Substitutions in a two-helix minibinder against a phage tail protein

The starting design is a 63-residue minibinder whose two helices, joined by a short loop, lie across the strands of a phage tail protein.

Target sequence, possibly a single domain: MASIGLRTAKYNPIDYTTKKYKELKDSKVPVLGRLIDAKISEDRNSTKLYADDIIAEKDTSFKGGTVTITVDNVTDETYAEVKGCTITEKEVTDNSEDIAPEIGYGHIVTKIYKGVKSYKVEFLPRIQITKITADRKTKGESIEYNTVSIEASIMELEEEINGMNIGDWKKSETFATLAEAQTYLDGLLTPSK

Starting design: SNSSEESEELRYLVEILQSAYEEQKEAIRELRAEGGDFQELLREAEEELARIERHYERARARL

The two are predicted to dock like this:
């Protein structure tokens, strides 16, 4: 099975006041950047539960995860939003007390299986950036030469957000057309009615 | 502090970009082995490979 081309990484902060993703500007789901690579890694519990020196059961439930997202064409505004830092028109200020917001994240992967092309959406309803590494733009060069690597913790939902259930940590679905995949991903990140 | 941290960050980015480049090459190889009518997708995949390579070379050159 071949997975070809990650095209666009999208996100939207969680608004815990409304229990939805943030209201859209100009009806557009925010774009994180042009995707180079994304890797999702989950951790599972492997703790054995003991009773009276006998293994009573094994717990293999979801423990958490990490996603590493590598993009280019990240704007200062997007950088400031996902990192939780201050931006005034031309100046981005990182402060030691800044807290990255919790966001939803998703992308689309093109898949080929036995001559059939399909489009898989991978969506993480709740992540929080823990590390951001940026190759800064040099004077006079286009943004296309900048690279940003984002490492984020994957968490499950602890309350219903945007109509999704407690415990949800990843959604995925495969579509026959790109348009269907885009509609599904945008719908997930659009604040529910 | 600033040059050592920048070097570590740059090496990290280079490692990520190199891995992404190799994965894209493998995906292209698998697509070619499928055969059939994937010429547009193959062209897009090759363009993406070239894009990854440009980022990799730029990052590596700063080491």
């Amino acid at each position: 099975m071949a997975s070809i081309g990650l095209r666009t990484a999208k996100y939207n902060p969680i608004d815990y006041t409304t229990k939805k993703y943030k209201e859209l500007k100009d009806s557009k789901v925010p774009v994180l950047g042009r995707l180079i690579d994304a890797k999702i890694s989950e951790d599972r519990n492997s703790t054995k539960l003991y009773a009276d020196d006998i293994i009573a059961e094994k717990d293999t439930s979801f423990k958490g995860g990490t996603v590493t997202i590598t993009v280019d064409n990240v704007t200062d505004e997007t950088y400031a939003e996902v990192k939780g830092c201050t931006i005034t028109e031309k100046e981005v200020t990182d402060n030691s007390e800044d807290i990255a917001p919790e966001i939803g994240y998703g992308h689309i992967v093109t898949k080929i299986y036995k001559g059939v092309k399909s489009y898989k959406v991978e969506f993480l309803p709740r992540i929080q950036i823990t590390k951001i590494t940026a190759d800064r733009k040099t004077k006079g060069e286009s943004i296309e030469y900048n690279t940003v690597s984002i490492e984020a913790s994957i968490m499950e939902l602890e309350e219903e957000i945007n109509g999704m259930n407690i415990g949800d940590w990843k959604k995925s679905e495969t579509f026959a057309t790109l348009a269907e995949a885009q509609t599904y991903l945008d719908g997930l990140l659009t604040p529910s009615k | 502090s600033n040059s050592s941290e920048e070097s570590e960050e740059l090496r990290y980015l280079v490692e990520i970009l190199q891995s992404a480049y190799e994965e894209q090459k493998e995906a292209i190889r698998e697509l070619r082995a499928e055969g059939g009518d994937f010429q547009e997708l193959l062209r897009e995949a090759e363009e993406e490979l070239a894009r990854i390579e440009r980022h990799y070379e730029r990052a590596r050159a700063r080491l």

The binder's first helix rests on the target's Thr133, Thr70 and Ile36, and its loop on the target's Ile112 and Gly115. The second helix forms salt bridges with the target's Arg7, Arg34, Asp72 and Asp135. All structures and outcomes here are computed; no affinity has been measured. Each variant is built on the current lead, the best design so far, and compared with it. Substitutions are always in the binder.

1. The first variant puts phenylalanine in place of Ile52, a second-helix residue that grazes the target's Ile36. Predicted affinity falls, and the model cannot place the binder confidently. The contacts offer no explanation, and the starting design remains the lead.

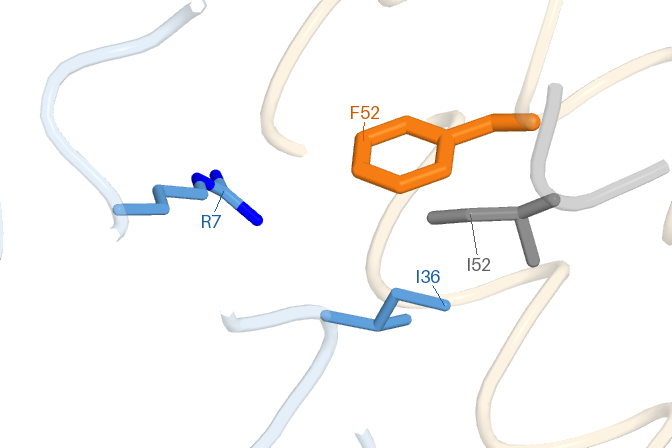
Phenylalanine (new, orange) in place of Ile52 (old, gray), with the target's Arg7 and Ile36 in blue. Dashes in these pictures mark polar contacts in a single prediction; the text goes by what most predictions agree on, which may be fewer bonds.

2. This variant combines aspartate in place of Glu9, lysine in place of Glu23 and phenylalanine in place of Ile52. On the first helix, Glu9 rests on the target's Thr133, while Glu23 pairs with the target's Lys39 but lies near its like-charged Asp37. The model expects binding to rise, and all three substitutions are carried forward. Asp9 keeps the Thr133 contact, Lys23 forms a salt bridge with the target's Asp37, and Phe52 packs against Ile36, though the binder's His55 loses a hydrogen bond to the target's Thr147. Turning repulsion into attraction at position 23 plausibly helps, but that substitution is never tested alone.

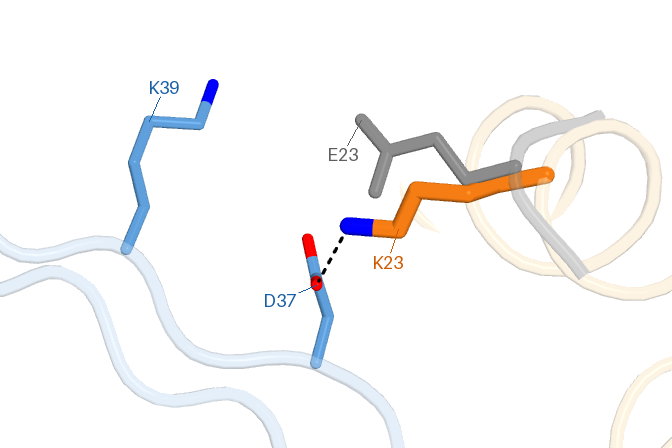
Lysine in place of Glu23, with the target's Asp37 and Lys39.

3. Glutamine goes in place of Arg58, which leans on the target's Asn146 from the second helix. The modelled association seems to hold, and the lead is unchanged. The shorter glutamine only brushes Asn146, suggesting that this contact contributes little.

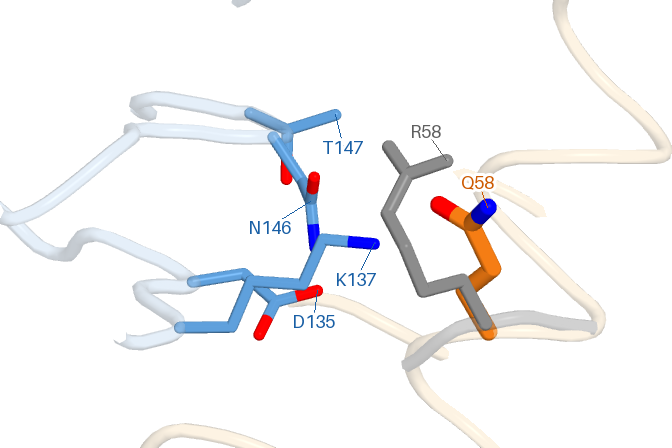
Glutamine in place of Arg58, with the target's Asp135, Lys137, Asn146 and Thr147.

4. Alanine goes in place of Leu13, tyrosine in place of Ala27 and methionine in place of Leu41. Leu13 covers the target's Thr133, Ala134 and Asp135, Ala27 skims its Ser3 and Ile4, and Leu41 meets its Ile4 and Ile112. Together the substitutions make the binder bind far worse in the prediction, with no reliable placement. Lost packing at position 13 or crowding at 27 could be responsible, but the effects cannot be separated.

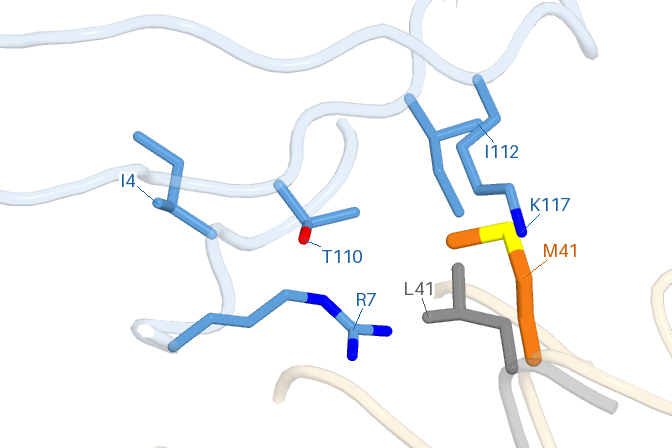
Methionine in place of Leu41, with the target's Ile4, Arg7, Thr110, Ile112 and Lys117.

5. Lysine goes in place of Arg62, which forms a salt bridge with the target's Asp135 from the end of the second helix. With this applied, predicted binding is enhanced, and the variant becomes the current lead. Lys62 keeps the bridge, packs against Asp135 and hydrogen-bonds to the backbone of the target's Arg136. These additions may secure the helix end, although they need not be unique to lysine.

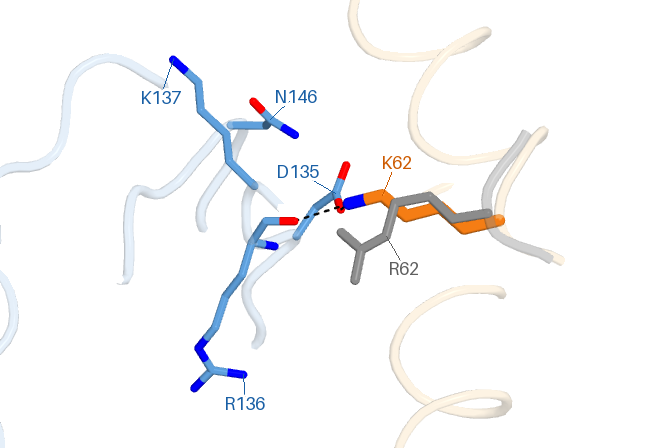
Lysine in place of Arg62, with the target's Asp135, Arg136, Lys137 and Asn146.

6. The binder's loop takes lysine in place of Asp37, which has no stable contact with the target. Computed affinity rises, and the substitution joins the lead. Lys37 hydrogen-bonds to the backbone of the target's Gly115, and the binder's Leu41 gains packing against the target's Thr110. A long side chain that donates hydrogen bonds probably reaches this target loop better than a short acid can.

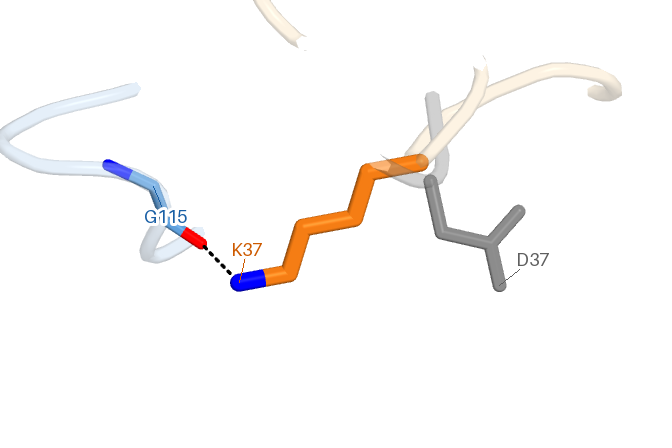
Lysine in place of the binder's Asp37, with the target's Gly115.

7. Tyrosine goes in place of Leu10, a first-helix residue in faint contact with the target's Asp135. The model expects binding to fall, so the lead stays. Tyr10 packs against Asp135 and hydrogen-bonds to it, but the binder's His55 loses its packing on the target's Asn146 and Thr147, despite regaining a hydrogen bond to Thr147. That packing may be worth more than the new bonds.

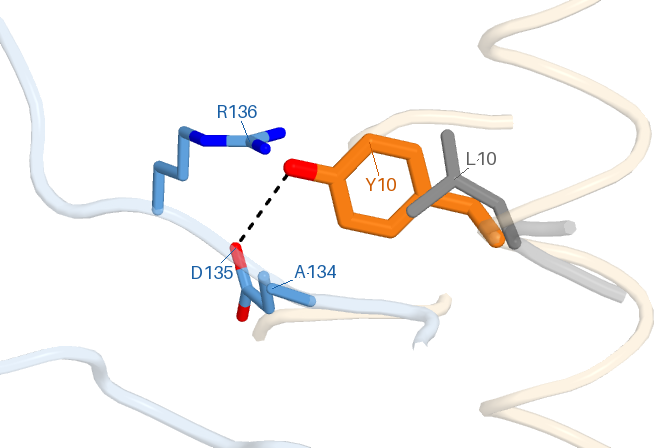
Tyrosine in place of Leu10, with the target's Ala134, Asp135 and Arg136.

8. Glutamate goes in place of Lys25, on the first helix and without a steady target partner. The modelled association seems to deteriorate sharply, leaving the binder's position uncertain. No interface contact accounts for this; the charge reversal might disturb the binder's own helix.

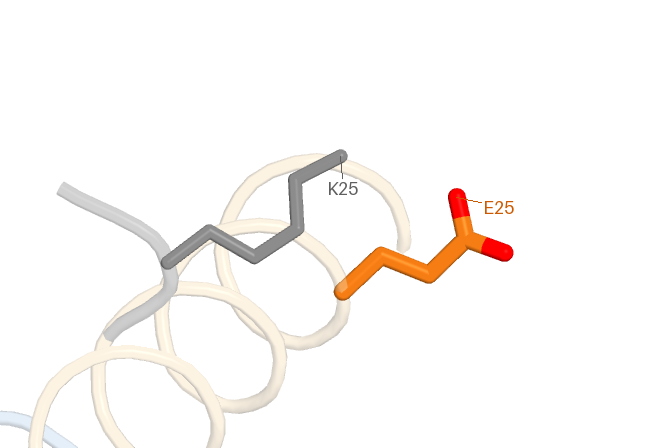
Glutamate in place of Lys25, overlaid on the lead's pose, with no target residue near enough to draw.

9. This variant has tryptophan in place of Ala27, valine in place of Phe38 and tryptophan in place of Arg51. Ala27 sits against the target's Ile4, and Phe38 against its Ile112 and Gly115. Arg51, on the second helix, forms a salt bridge with the target's Asp72, hydrogen-bonds to its Leu35 backbone and lies along its like-charged Arg34. The set is predicted to make binding far worse, and no dependable pose emerges. Added bulk, reduced loop packing and the missing salt bridge are all possible causes.

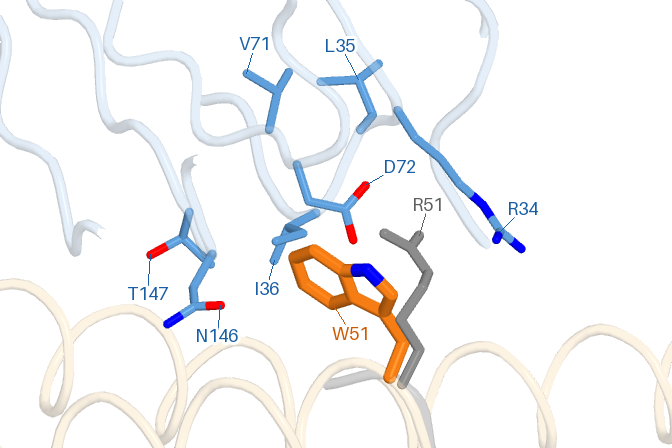
Tryptophan in place of Arg51, overlaid on the lead's pose, with target residues including Arg34, Leu35, Ile36 and Asp72.

10. Isoleucine goes in place of Leu13, aspartate in place of Glu48 and arginine in place of Lys62. Leu13 contacts the target's Thr133 through Asp135 and Ser149, Glu48 pairs with its Arg34, and Lys62 engages its Asp135 and Arg136. With these applied, predicted binding is maintained, and the lead is kept. Ile13 trades Ser149 for Thr147, Asp48 retains the salt bridge, and Arg62 makes both of lysine's polar contacts. The binder's Leu17 and His55 lose packing around the target's Thr147, but preserving each side chain's character apparently suffices.

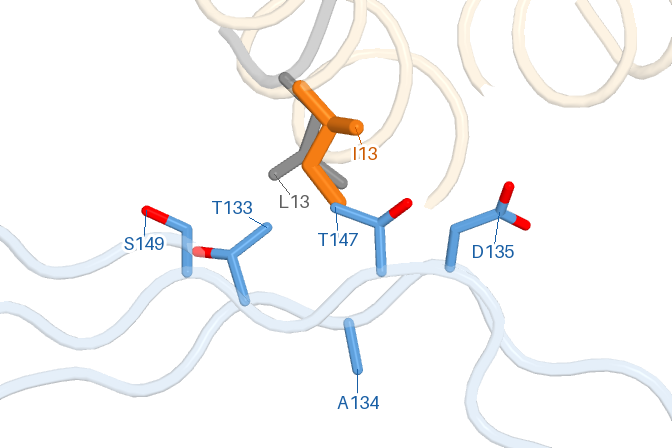
Isoleucine in place of Leu13, with the target's Thr133, Ala134, Asp135, Thr147 and Ser149.

11. Tyrosine goes in place of Asp9, tyrosine in place of Glu34 and arginine in place of Ala59. Asp9 rests on the target's Thr133, Glu34 grazes its Ile112 and Gly115, and Ala59 just reaches its Asp135. Computed affinity falls steeply, and the binder cannot be positioned with confidence. All three side chains grow, so crowding is plausible, but none can be singled out.

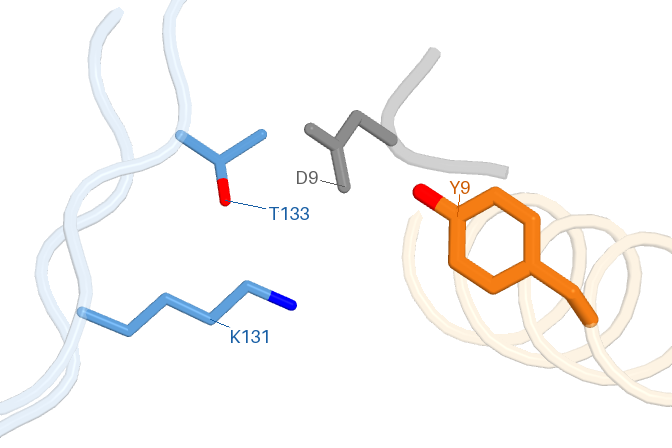
Tyrosine in place of Asp9, overlaid on the lead's pose, with the target's Lys131 and Thr133.

12. Tryptophan goes in place of Phe52, which packs against the target's Ile36. The model expects a large drop in binding and finds no trustworthy arrangement. The double ring may exceed a space that accommodates phenylalanine in the current lead.

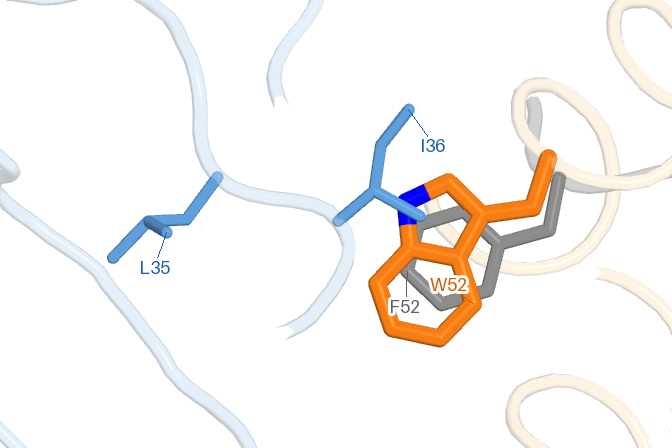
Tryptophan in place of Phe52, overlaid on the lead's pose, with the target's Leu35 and Ile36.

13. Glycine goes in place of Arg51, the partner of the target's Asp72 and Leu35 backbone. The predicted association seems to deteriorate greatly, with no settled pose. Glycine can supply neither side-chain interaction and may also loosen the helix.

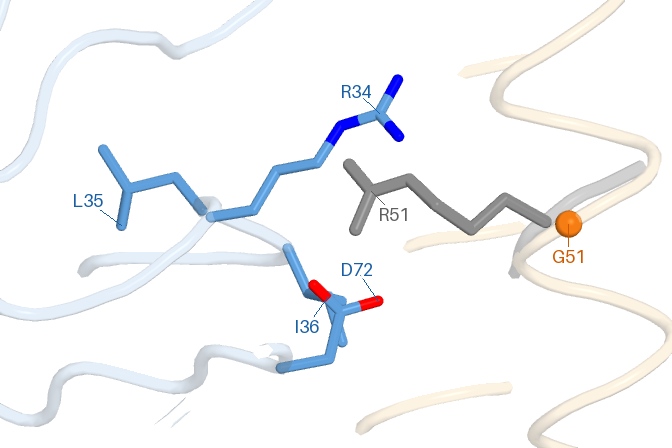
Glycine in place of Arg51, overlaid on the lead's pose, with the target's Arg34, Leu35, Ile36 and Asp72.

14. Leucine goes in place of Ser19, a first-helix residue with no consistent target contact. In the model, this makes the binder bind far worse and leaves its placement in doubt. The known contacts do not explain why.

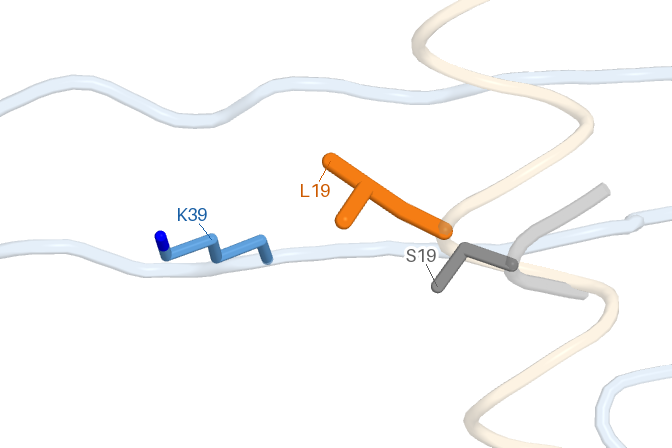
Leucine in place of Ser19, with the target's Lys39.

15. Arginine goes in place of Glu30, which touches the target's Ala2 from late in the first helix. With this applied, predicted binding is greatly reduced, and no convincing complex forms. A longer, positive side chain may suit the target's amino-terminal end poorly, though the packing contact alone says little.

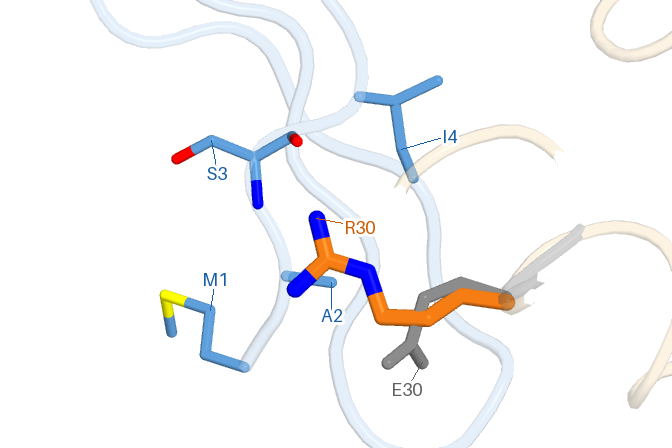
Arginine in place of Glu30, overlaid on the lead's pose, with the target's Met1, Ala2, Ser3 and Ile4.

16. Glutamate goes in place of Arg51, which lies between the target's positive Arg34 and negative Asp72. Modelled affinity falls sharply, and the pose is unreliable. An acid could pair with Arg34, but it would face Asp72 and could not donate the hydrogen bond to Leu35. Every replacement tried here removes arginine's two polar interactions, which suggests that they outweigh its repulsion from Arg34.

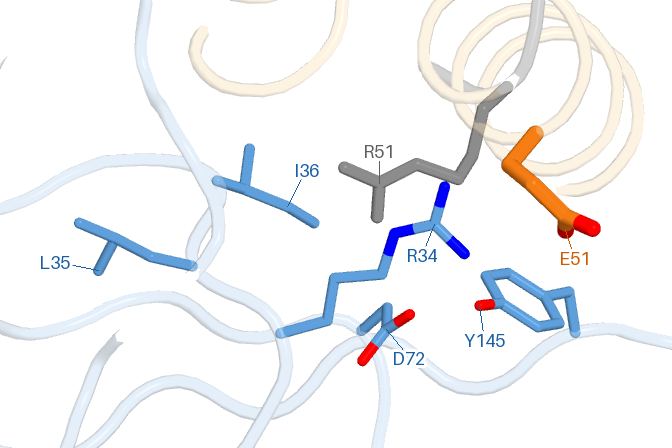
Glutamate in place of Arg51, with the target's Arg34, Leu35, Ile36, Asp72 and Tyr145.

The best design overall is variant 6, which carries Asp9, Lys23, Lys37, Phe52 and Lys62. It is predicted to bind far better than the start, with a confidently modelled interface.

Final design: SNSSEESEDLRYLVEILQSAYEKQKEAIRELRAEGGKFQELLREAEEELARFERHYERARAKL

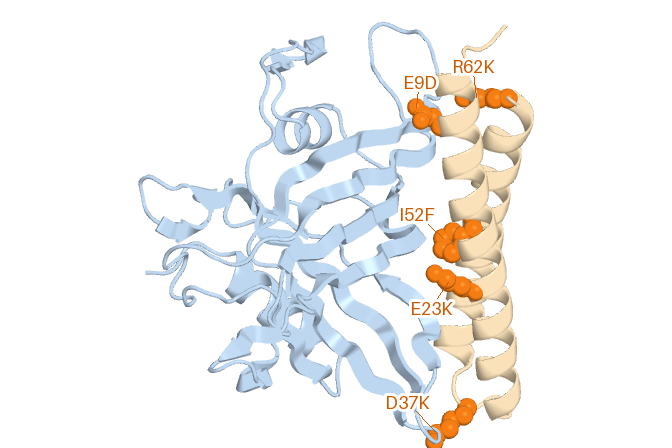
The final complex, with the target in pale blue, the binder in pale orange and side chains that differ from the start as orange spheres.

Against this target, the predictions favor positive side chains facing its aspartates: binder Arg51 at Asp72, Lys23 at Asp37, and lysine or perhaps arginine at position 62 beside Asp135. They also favor lysine at binder position 37, reaching the target's Gly115 backbone. Acids at binder positions 44 and 48 complement the target's Arg7 and Arg34.

The modelled packing comes from binder Leu13 near the target's Thr133, Leu17 and Phe52 on Ile36, Ala27 and Leu31 on Ile4, Phe38 on Ile112, Leu41 on Thr110, and His55 against Asp72, Asn146 and Thr147. Phe52 is favored only alongside the substitutions at 9 and 23, while position 58 tolerates glutamine.

The predictions argue against replacing binder Arg51, and against tryptophan at 52, tyrosine at 10 and arginine at 30. Large aromatics at 27 are suspect, though tested only in combination. Even binder Ser19 and Lys25, which make no steady contact with the target, appear best left alone.